Side-chain swaps in a minibinder against a GIN domain protein

The target is a putative auto-transporter adhesin head GIN domain-containing protein from Cytophagales.

Target sequence: MTMKKIFLYTLSLFVLLINHACNPAECLKRTGEIVKEERTVSDFTSILISDNIEVILRNDTIRTITVEAGKNLISSVKTEVKGSILKVTNENTCDWSRSYNTPVKMSIGAKFVQNIEHFGFSKLHTTETLEVNDLNILCKNSGDIDLKIQANRINLFTSSTSYIHLEGSSSTAFLHTNGMGEIFAEKLRVEKLDVLHENINNMHVFPVKSLNVTFNPQNQGNVFYYNEPENIQVGGTGIGKVIKK

Starting binder sequence: MKVLSIRTFPLSDSTNYIVRAEADSGDIKDVFVNLFPDGRVLISVDTPEDDPNALVDVIEEVREKSIEEAKQ

Backbone model:
Amino acid sequence: MTMKKIFLYTLSLFVLLINHACNPAECLKRTGEIVKEERTVSDFTSILISDNIEVILRNDTIRTITVEAGKNLISSVKTEVKGSILKVTNENTCDWSRSYNTPVKMSIGAKFVQNIEHFGFSKLHTTETLEVNDLNILCKNSGDIDLKIQANRINLFTSSTSYIHLEGSSSTAFLHTNGMGEIFAEKLRVEKLDVLHENINNMHVFPVKSLNVTFNPQNQGNVFYYNEPENIQVGGTGIGKVIKK
Amino acid sequence: MKVLSIRTFPLSDSTNYIVRAEADSGDIKDVFVNLFPDGRVLISVDTPEDDPNALVDVIEEVREKSIEEAKQ
């Protein structure tokens, strides 16, 4: 790469960062008093969460989303359905500010949801047990997850720094981690549990009938299990261990 | 998308394929494909993808890999 190309790449990256940089004065003007807004959306089976949006999942099928945000920010909080995917975003320029005092909050009915992509930076959680059949969860950035679930199947992939808490029950689950966050699923009763552990941090699980763990060669974290299942299989070449608590 | 590699990970109830692919933009993405014995397919991408046709090559290569693996 020539010196001119290196300069152009660094200049282009700098311009992008400036365009995304928080403007404190504009952020202060845009906060305003907290208001609530009801939004009816078309049917969806998937949720894509971006930005600093706190999402609460309800155990119902009501397609009315409650949005809570500052009066001057709420029109830039988008709730759009395309191809059965509800995409929630915050198009305000303050989306990565640590001093942001009025988080955006949403309440979404999720009983028929099959897929959740948590690519945001704020908490995704339930206040009641969410009853679903099959649920696939992707978690990528740094937003924490705290879910109470009753399901037939739970699939979780995380490449995030998030702390993930799962509680409830499922017939099967696949927990796949290659990030740096810790998974606390010791309150999630799983009949047949599969784990792919590629992470440096620990995982906590409650298998009932079977626990199958594969450690990737670069893994260092352990899997702690909080119930003795009928069968345990451990494979792979990572240095993590499966440890009874 | 152009498939770069596929890792196969058998699960208790399905087979998970972890696909690394290059989008037309040049971005590298991970695509997760679960194939169920009843023929269901679940697909997710670690970076949002708006073009539904972008995954056609990924699905085709995963199906070809699943067929080759079934011969073993």
């Amino acid at each position: 790469m020539t010196m001119k190309k290196i300069f152009l790449y660094t200049l282009s990256l700098f311009v992008l960062l400036i365009n995304h940089a928080c403007n404190p004065a504009e952020c202060l003007k845009r906060t305003g008093e907290i208001v609530k807004e009801e939004r009816t959306v078309s049917d969806f089976t998937s949720i894509l969460i971006s930005d600093n949006i706190e999402v609460i999942l309800r155990n119902d099928t009501i397609r009315t989303i409650t949005v809570e945000a500052g009066k001057n920010l709420i029109s830039s909080v988008k709730t759009e359905v395309k191809g059965s995917i509800l995409k929630v975003t915050n198009e305000n320029t303050c989306d990565w500010s640590r001093s942001y005092n009025t988080p955006v909050k949403m309440s979404i009915g999720a009983k028929f949801v099959q897929n959740i992509e948590h690519f945001g930076f704020s908490k995704l959680h339930t206040t009641e047990t969410l009853e679903v059949n099959d649920l696939n969860i992707l978690c990528k950035n740094s937003g924490d997850i705290d879910l109470k679930i009753q399901a037939n199947r739970i699939n979780l992939f995380t490449s995030s720094t998030s702390y993930i808490h799962l509680e409830g029950s499922s017939s099967t689950a696949f927990l796949h981690t290659n990030g740096m966050g810790e998974i606390f699923a010791e309150k999630l009763r799983v009949e047949k549990l599969d784990v792919l552990h590629e992470n440096i941090n620990n995982m906590h699980v409650f298998p009932v009938k079977s626990l199958n763990v594969t450690f990737n060669p670069q893994n260092q974290g352990n899997v702690f299990y909080y119930n003795e299942p009928e069968n345990i299989q451990v494979g792979g070449t990572g240095i993590g261990k499966v440890i009874k608590k | 998308m152009k498939v770069l590699s596929i890792r196969t990970f058998p699960l208790s109830d399905s087979t998970n394929y972890i696909v690394r692919a290059e989008a037309d933009s040049g971005d590298i993405k991970d695509v997760f494909v679960n194939l169920f014995p009843d023929g269901r397919v679940l697909i997710s991408v670690d970076t949002p993808e708006d073009d539904p046709n972008a995954l056609v090559d990924v699905i085709e290569e995963v199906r070809e890999k699943s067929i080759e693996e079934a011969k073993q």

Every structure here is a prediction, and every binding outcome is computed from those structures, not measured.

Problem 1. In the starting binder, the first reference, R7 forms a salt bridge with target E198, S12 hydrogen-bonds to target D194, and F32 rests on target L138 and F157. What do R7Q, S12V and F32K do together?

Solution. Predicted affinity is about the same, and the reference stays. The binder sits differently: Q7 grazes target M180, V12 has no lasting contact, and K32 lies against target S142 and Y163, pairing with D144 and hydrogen-bonding to the T161 backbone. These new contacts may offset the lost ones.

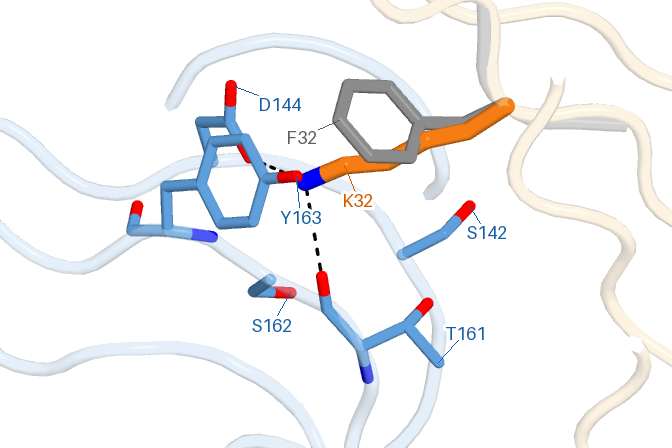
F32K near target D144, T161 and Y163, with the old binder overlaid on the new pose, the old side chain gray, the new one orange and target residues blue. These views use one predicted model apiece and draw its polar contacts as dashes; the text goes by what most predictions agree on, which may be fewer bonds.

Problem 2. Binder S14, in a loop, hydrogen-bonds to target R153, while S44 on strand 4 touches target L138. How does a variant with S14E and S44R fare?

Solution. It is predicted to bind more weakly, and the model cannot place it reliably. Arginine may be too bulky beside target L138, though the change at binder position 14 could also be responsible.

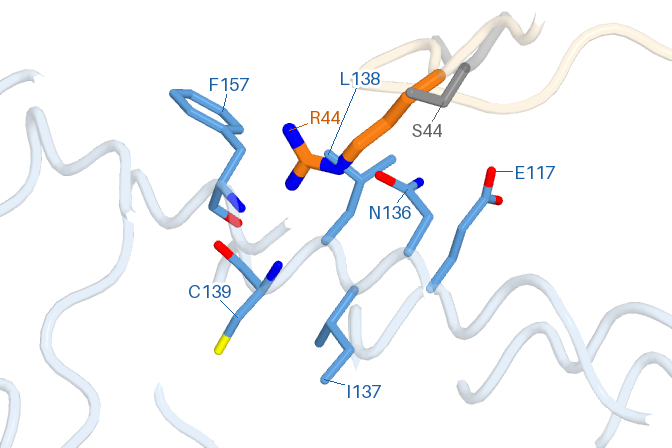
S44R overlaid on the reference pose, near target E117, L138 and F157.

Problem 3. Binder loop residue L11 lies against target F174 and D194. On strand 4, R40 pairs with target D134, and D46 holds target K140 by a salt bridge and a backbone hydrogen bond. What follows from L11F, R40Y and D46V?

Solution. Computed binding goes down, with no dependable binding arrangement. Removing the charges behind both salt bridges is a plausible cause, but the swaps cannot be judged separately.

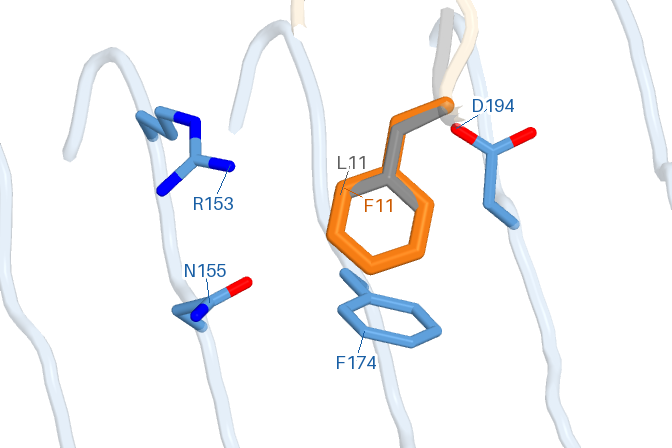
L11F overlaid on the reference pose, near target R153, F174 and D194.

Problem 4. On binder strand 1, F9 leans on target L196. What is the effect of F9H alone?

Solution. The modelled interaction gets stronger, and this variant becomes the reference. H9 keeps target L196 and adds F174 and T214, so the smaller, more polar ring may settle more easily on this partly polar patch. The gain comes even though binder D13 now sits near the like-charged target D194.

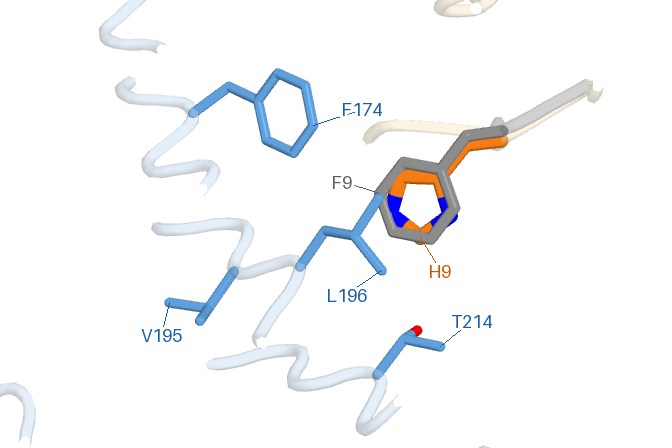
F9H beside target F174, L196 and T214.

Problem 5. Binder S12 now touches target K192 as well as hydrogen-bonding to D194, and V45 on strand 4 skims target E117, F119 and L138. What happens with S12T and V45F?

Solution. Predicted affinity falls sharply, and the binder's position becomes uncertain. Threonine's extra methyl could disturb the loop at target D194, or phenylalanine could crowd strand 4.

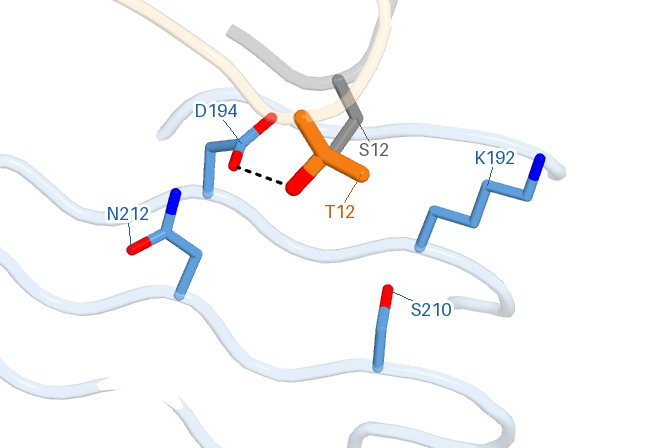
S12T beside target K192 and D194.

Problem 6. Binder L11 sits against target F174 and D194. How does the single swap L11R compare with the reference?

Solution. It is heavily disfavored by the calculation, which finds no convincing placement. Although arginine could in principle pair with target D194, the result suggests that leucine's compact, nonpolar contact with F174 matters more. Repulsion from nearby target R153 may contribute.

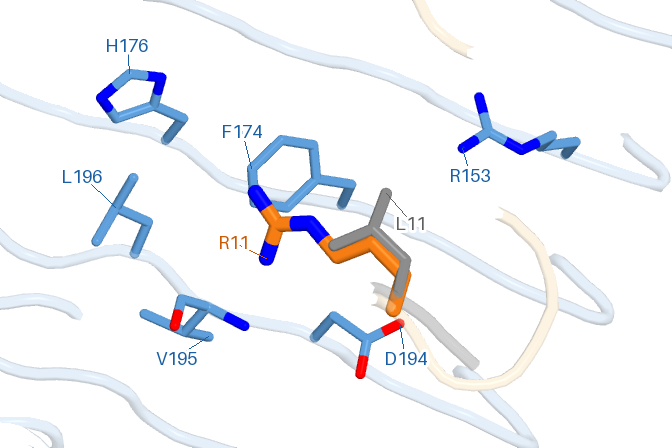
L11R overlaid on the reference pose, near target R153, F174 and D194.

Problem 7. N34, on binder strand 3, makes only glancing contact with target R153 and N155. What does N34D do?

Solution. Computed binding is essentially unchanged, so the swap is not kept. D34 gains a salt bridge to target R153 and a hydrogen bond to N155, and binder D13 is no longer close to target D194. The cost of stripping water from the new charge may cancel these benefits.

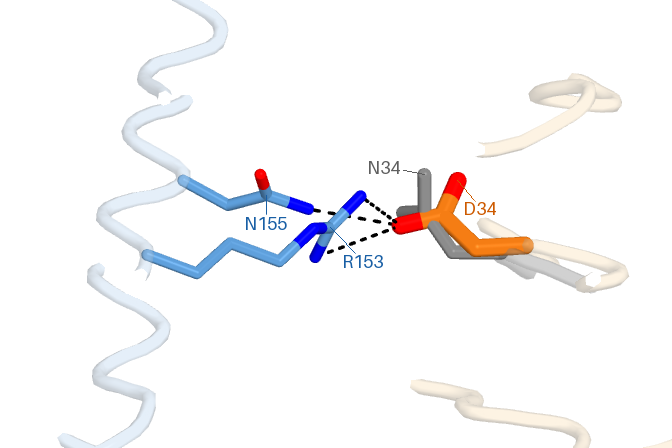
N34D beside target R153 and N155.

Problem 8. Binder F32 rests on target F157, V45 brushes target E117, F119 and L138, and loop residue N53 has no stable partner. What comes of F32L, V45F and N53P?

Solution. The modelled interaction gets much weaker, leaving no trustworthy contacts to read. V45F is shared with variant 5, which casts suspicion on it, but losing the aromatic ring at binder position 32 or stiffening the loop could also matter.

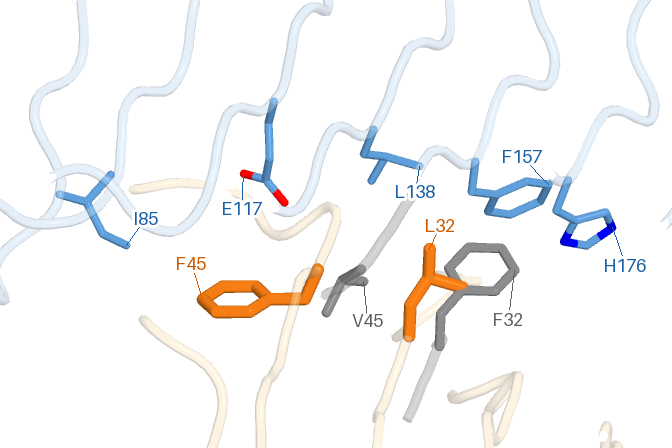
F32L and V45F with target E117, L138 and F157.

Problem 9. Binder H9 contacts target F174, L196 and T214, whereas I43 on strand 4 makes no persistent target contact. How do H9L and I43A change the prediction?

Solution. Predicted affinity rises, and both swaps enter the reference. L9 meets the same target residues as histidine, and A43 still has no steady partner, so the contacts do not explain the gain. Either swap could be responsible.

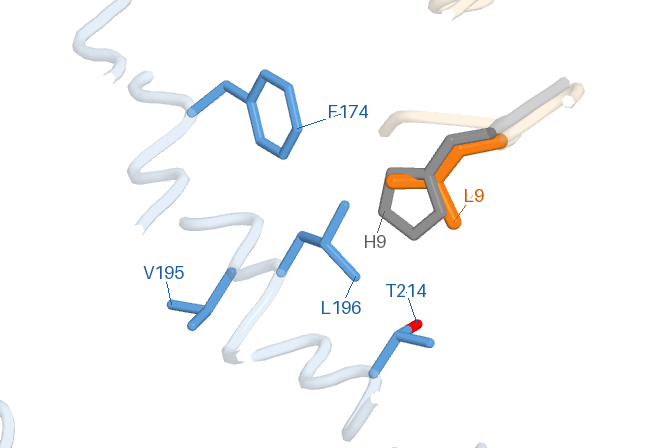
H9L beside target F174, L196 and T214.

Problem 10. Binder L9 lies on target F174, L196 and T214, R40 pairs with target D134, and S44 touches target L138. What is the result of L9Y, R40Y and S44I?

Solution. The variant is predicted to bind far more weakly. In a shifted pose, Y9 keeps target L196 and hydrogen-bonds to N216, Y40 hydrogen-bonds to target D134, and I44 meets target E117 and L138. Binder S12 loses target K192, and binder D13 loses its salt bridge to R153. The changed side chains may displace the binder, trading charge pairs for less useful contacts.

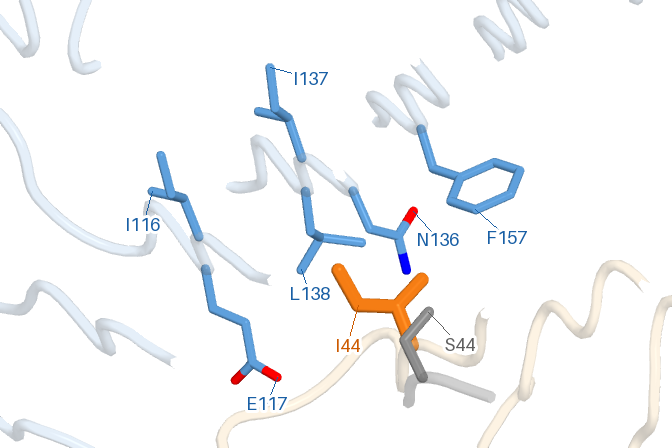
S44I among target E117, N136, L138 and F157.

Problem 11. P52 sits in a binder loop with no lasting target contact. What does P52D do?

Solution. Computed binding goes down. D52 also finds no partner, but the pose moves, and binder R7 exchanges its salt bridge with target E198 for a hydrogen bond to N216. Proline's rigidity may help position the binder from a distance.

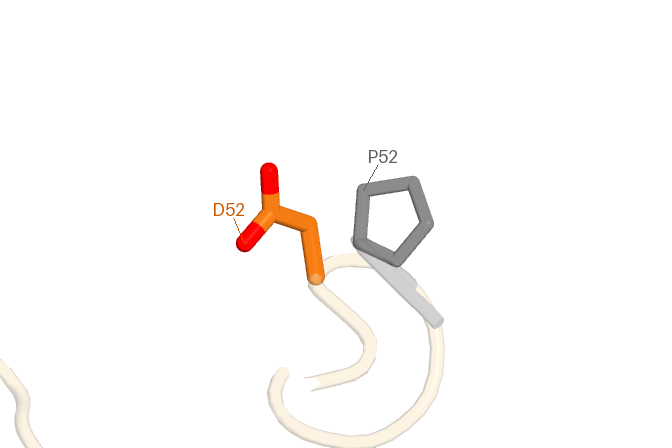
P52D with the old binder overlaid on the new pose and no target residue near enough to draw.

Problem 12. Binder L11 contacts target F174 and D194, D46 pairs with target K140, and loop residue T47 grazes target F119 and K140. How do L11R, D46K and T47I fare?

Solution. Predicted affinity falls steeply, and no reliable complex emerges. L11R was damaging alone and may suffice here, while D46K would also put a positive charge beside target K140.

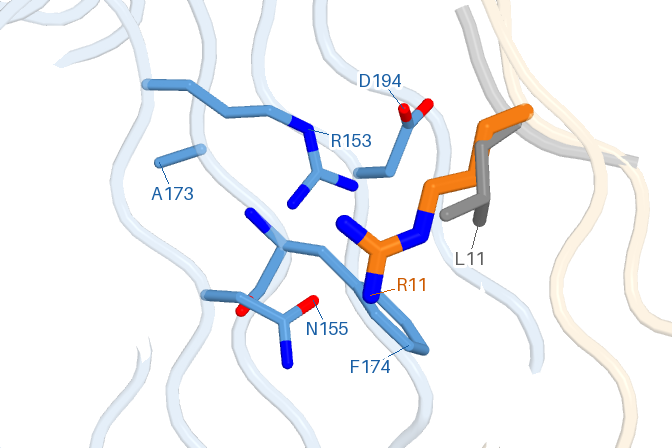
L11R overlaid on the reference pose, near target R153, N155, F174 and D194.

Problem 13. Binder S12 touches target K192 and hydrogen-bonds to D194, while D46 forms a salt bridge and a backbone hydrogen bond with target K140. What happens with S12T and D46S?

Solution. The pair is strongly disfavored by the calculation, and its docking is unresolved. Serine cannot replace the charge that pairs with target K140. However, S12T also appears in variant 5, so either swap may carry the loss.

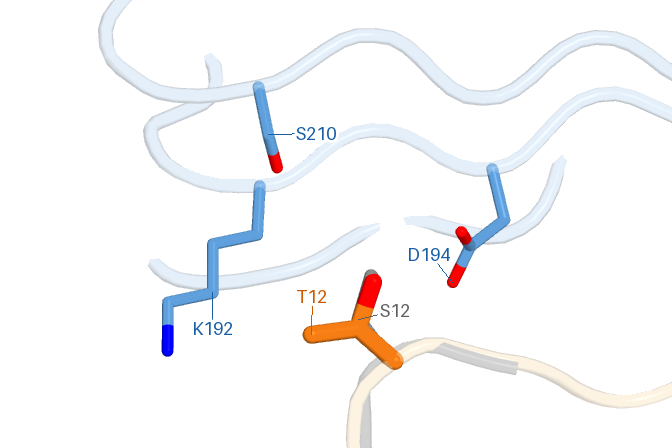
S12T overlaid on the reference pose, near target K192, D194 and S210.

Problem 14. N16 on binder strand 2 lies against target F174, F32 against target F157, and D46 pairs with target K140. What do N16V, F32L and D46S produce?

Solution. The modelled interaction gets far weaker, without a well-defined pose. Losing an aromatic contact and a salt bridge together is a reasonable explanation, though a role for N16V cannot be excluded.

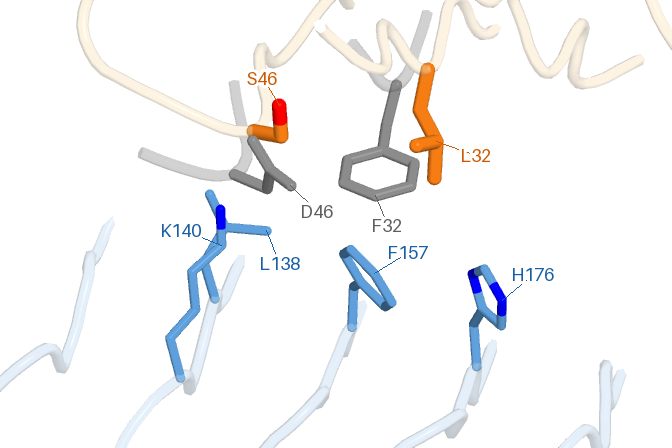
D46S and F32L with target L138, K140 and F157.

Problem 15. Binder L9 touches target F174, L196 and T214, L11 touches target F174 and D194, and D46 holds target K140. What is the effect of L9H, L11Y and D46Y?

Solution. Computed binding goes down a long way, and the model is unsure where the binder belongs. Histidine has already been tolerated at binder position 9, so the tyrosines are likelier causes: one may crowd target F174, and the other removes the charge facing K140.

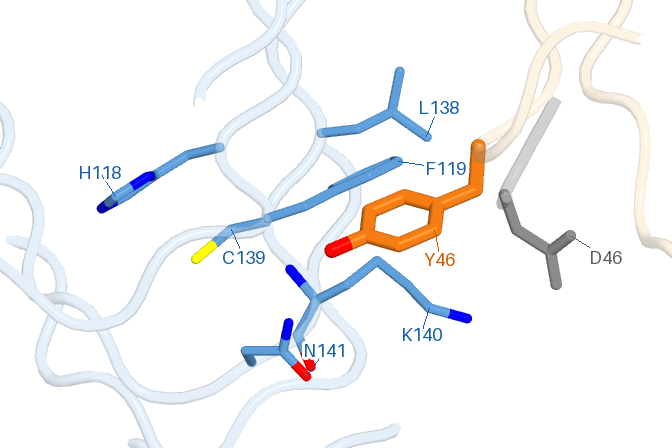
D46Y overlaid on the reference pose, near target F119, L138 and K140.

Problem 16. Binder L11 meets target F174 and D194, F32 meets target F157, and N34 lightly contacts target R153 and N155. How does a variant with L11F, F32H and N34D compare?

Solution. It is predicted to bind much more weakly, and its contacts cannot be assigned with confidence. N34D was neutral alone in an earlier reference, which points toward the altered nonpolar contacts at binder position 11, position 32 or both.

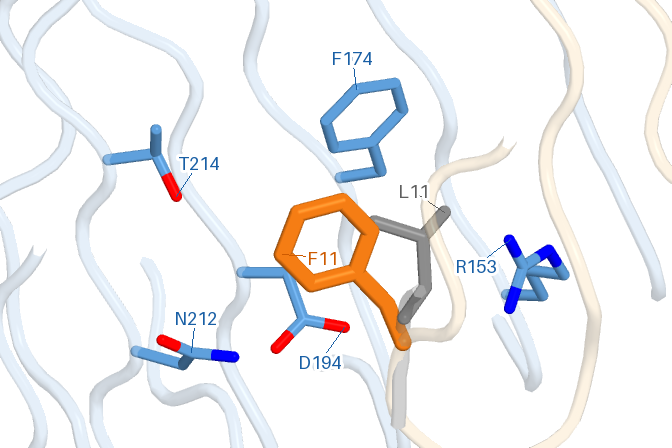
L11F beside target R153, F174 and D194.

Problem 17. Binder L9 rests on target F174, L196 and T214, while loop residue A54 and helix residue I59 have no steady target partners. What follows from L9H, A54P and I59R?

Solution. The variant is favored by the calculation and becomes the reference. The pose shifts, and H9 retains only target L196. P54 makes a backbone hydrogen bond to target K87, and R59 lies along target L48 and F119 while pairing with E117. Binder N34 gains hydrogen bonds to target R153 and N155, and binder L42 reaches N136. Meanwhile, binder S12 loses target K192, and binder D13 loses its packing against R153 and its hydrogen bond to T172. Arginine's long stem and charged tip seem suited to a nonpolar patch beside an acid, so recruiting the helix may explain the gain, although no variant isolates that swap.

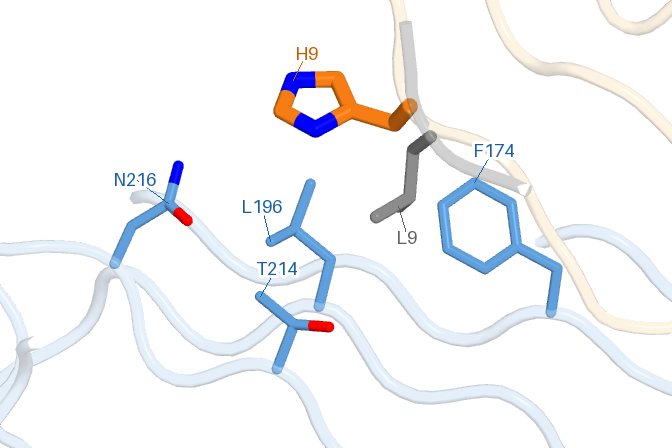
L9H with target F174, L196, T214 and N216.

This last variant is the best design overall. It differs from the start by F9H, I43A, A54P and I59R, has a confidently modelled interface, and is predicted to bind far more tightly than the starting binder.

Final binder sequence: MKVLSIRTHPLSDSTNYIVRAEADSGDIKDVFVNLFPDGRVLASVDTPEDDPNPLVDVREEVREKSIEEAKQ

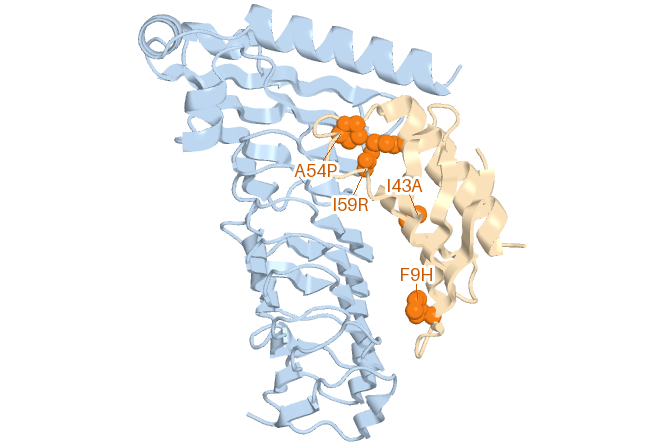
The final complex, with the target pale blue, the binder pale orange and the side chains that differ from the start as orange spheres.

The predictions favor a binder that covers this target's nonpolar patches and pairs with the charges around them. Binder L11 and N16 cover target F174, and binder F32 covers F157. Leucine is the preferred choice at position 11, where arginine alone causes a large predicted loss. At binder position 9, beside target L196, histidine is favored over phenylalanine, and leucine also appears compatible.

The favored designs keep positive binder R7 and R40 opposite target E198 and D134, negative binder D13 and D46 opposite target R153 and K140, and a small serine at binder position 12 bonded to target D194. The best also has alanine at 43, proline at 54 and a helix arginine at 59 reaching target E117, each supported only in combination.

The calculations argue against replacing binder P52 with aspartate and, less directly, against aromatic residues at 11 or 45, bulky ones at 44, threonine at 12, leucine at 32, or loss of the charge at 40 or 46, all tested only alongside other swaps. An added salt bridge does not by itself raise predicted affinity, as N34D shows.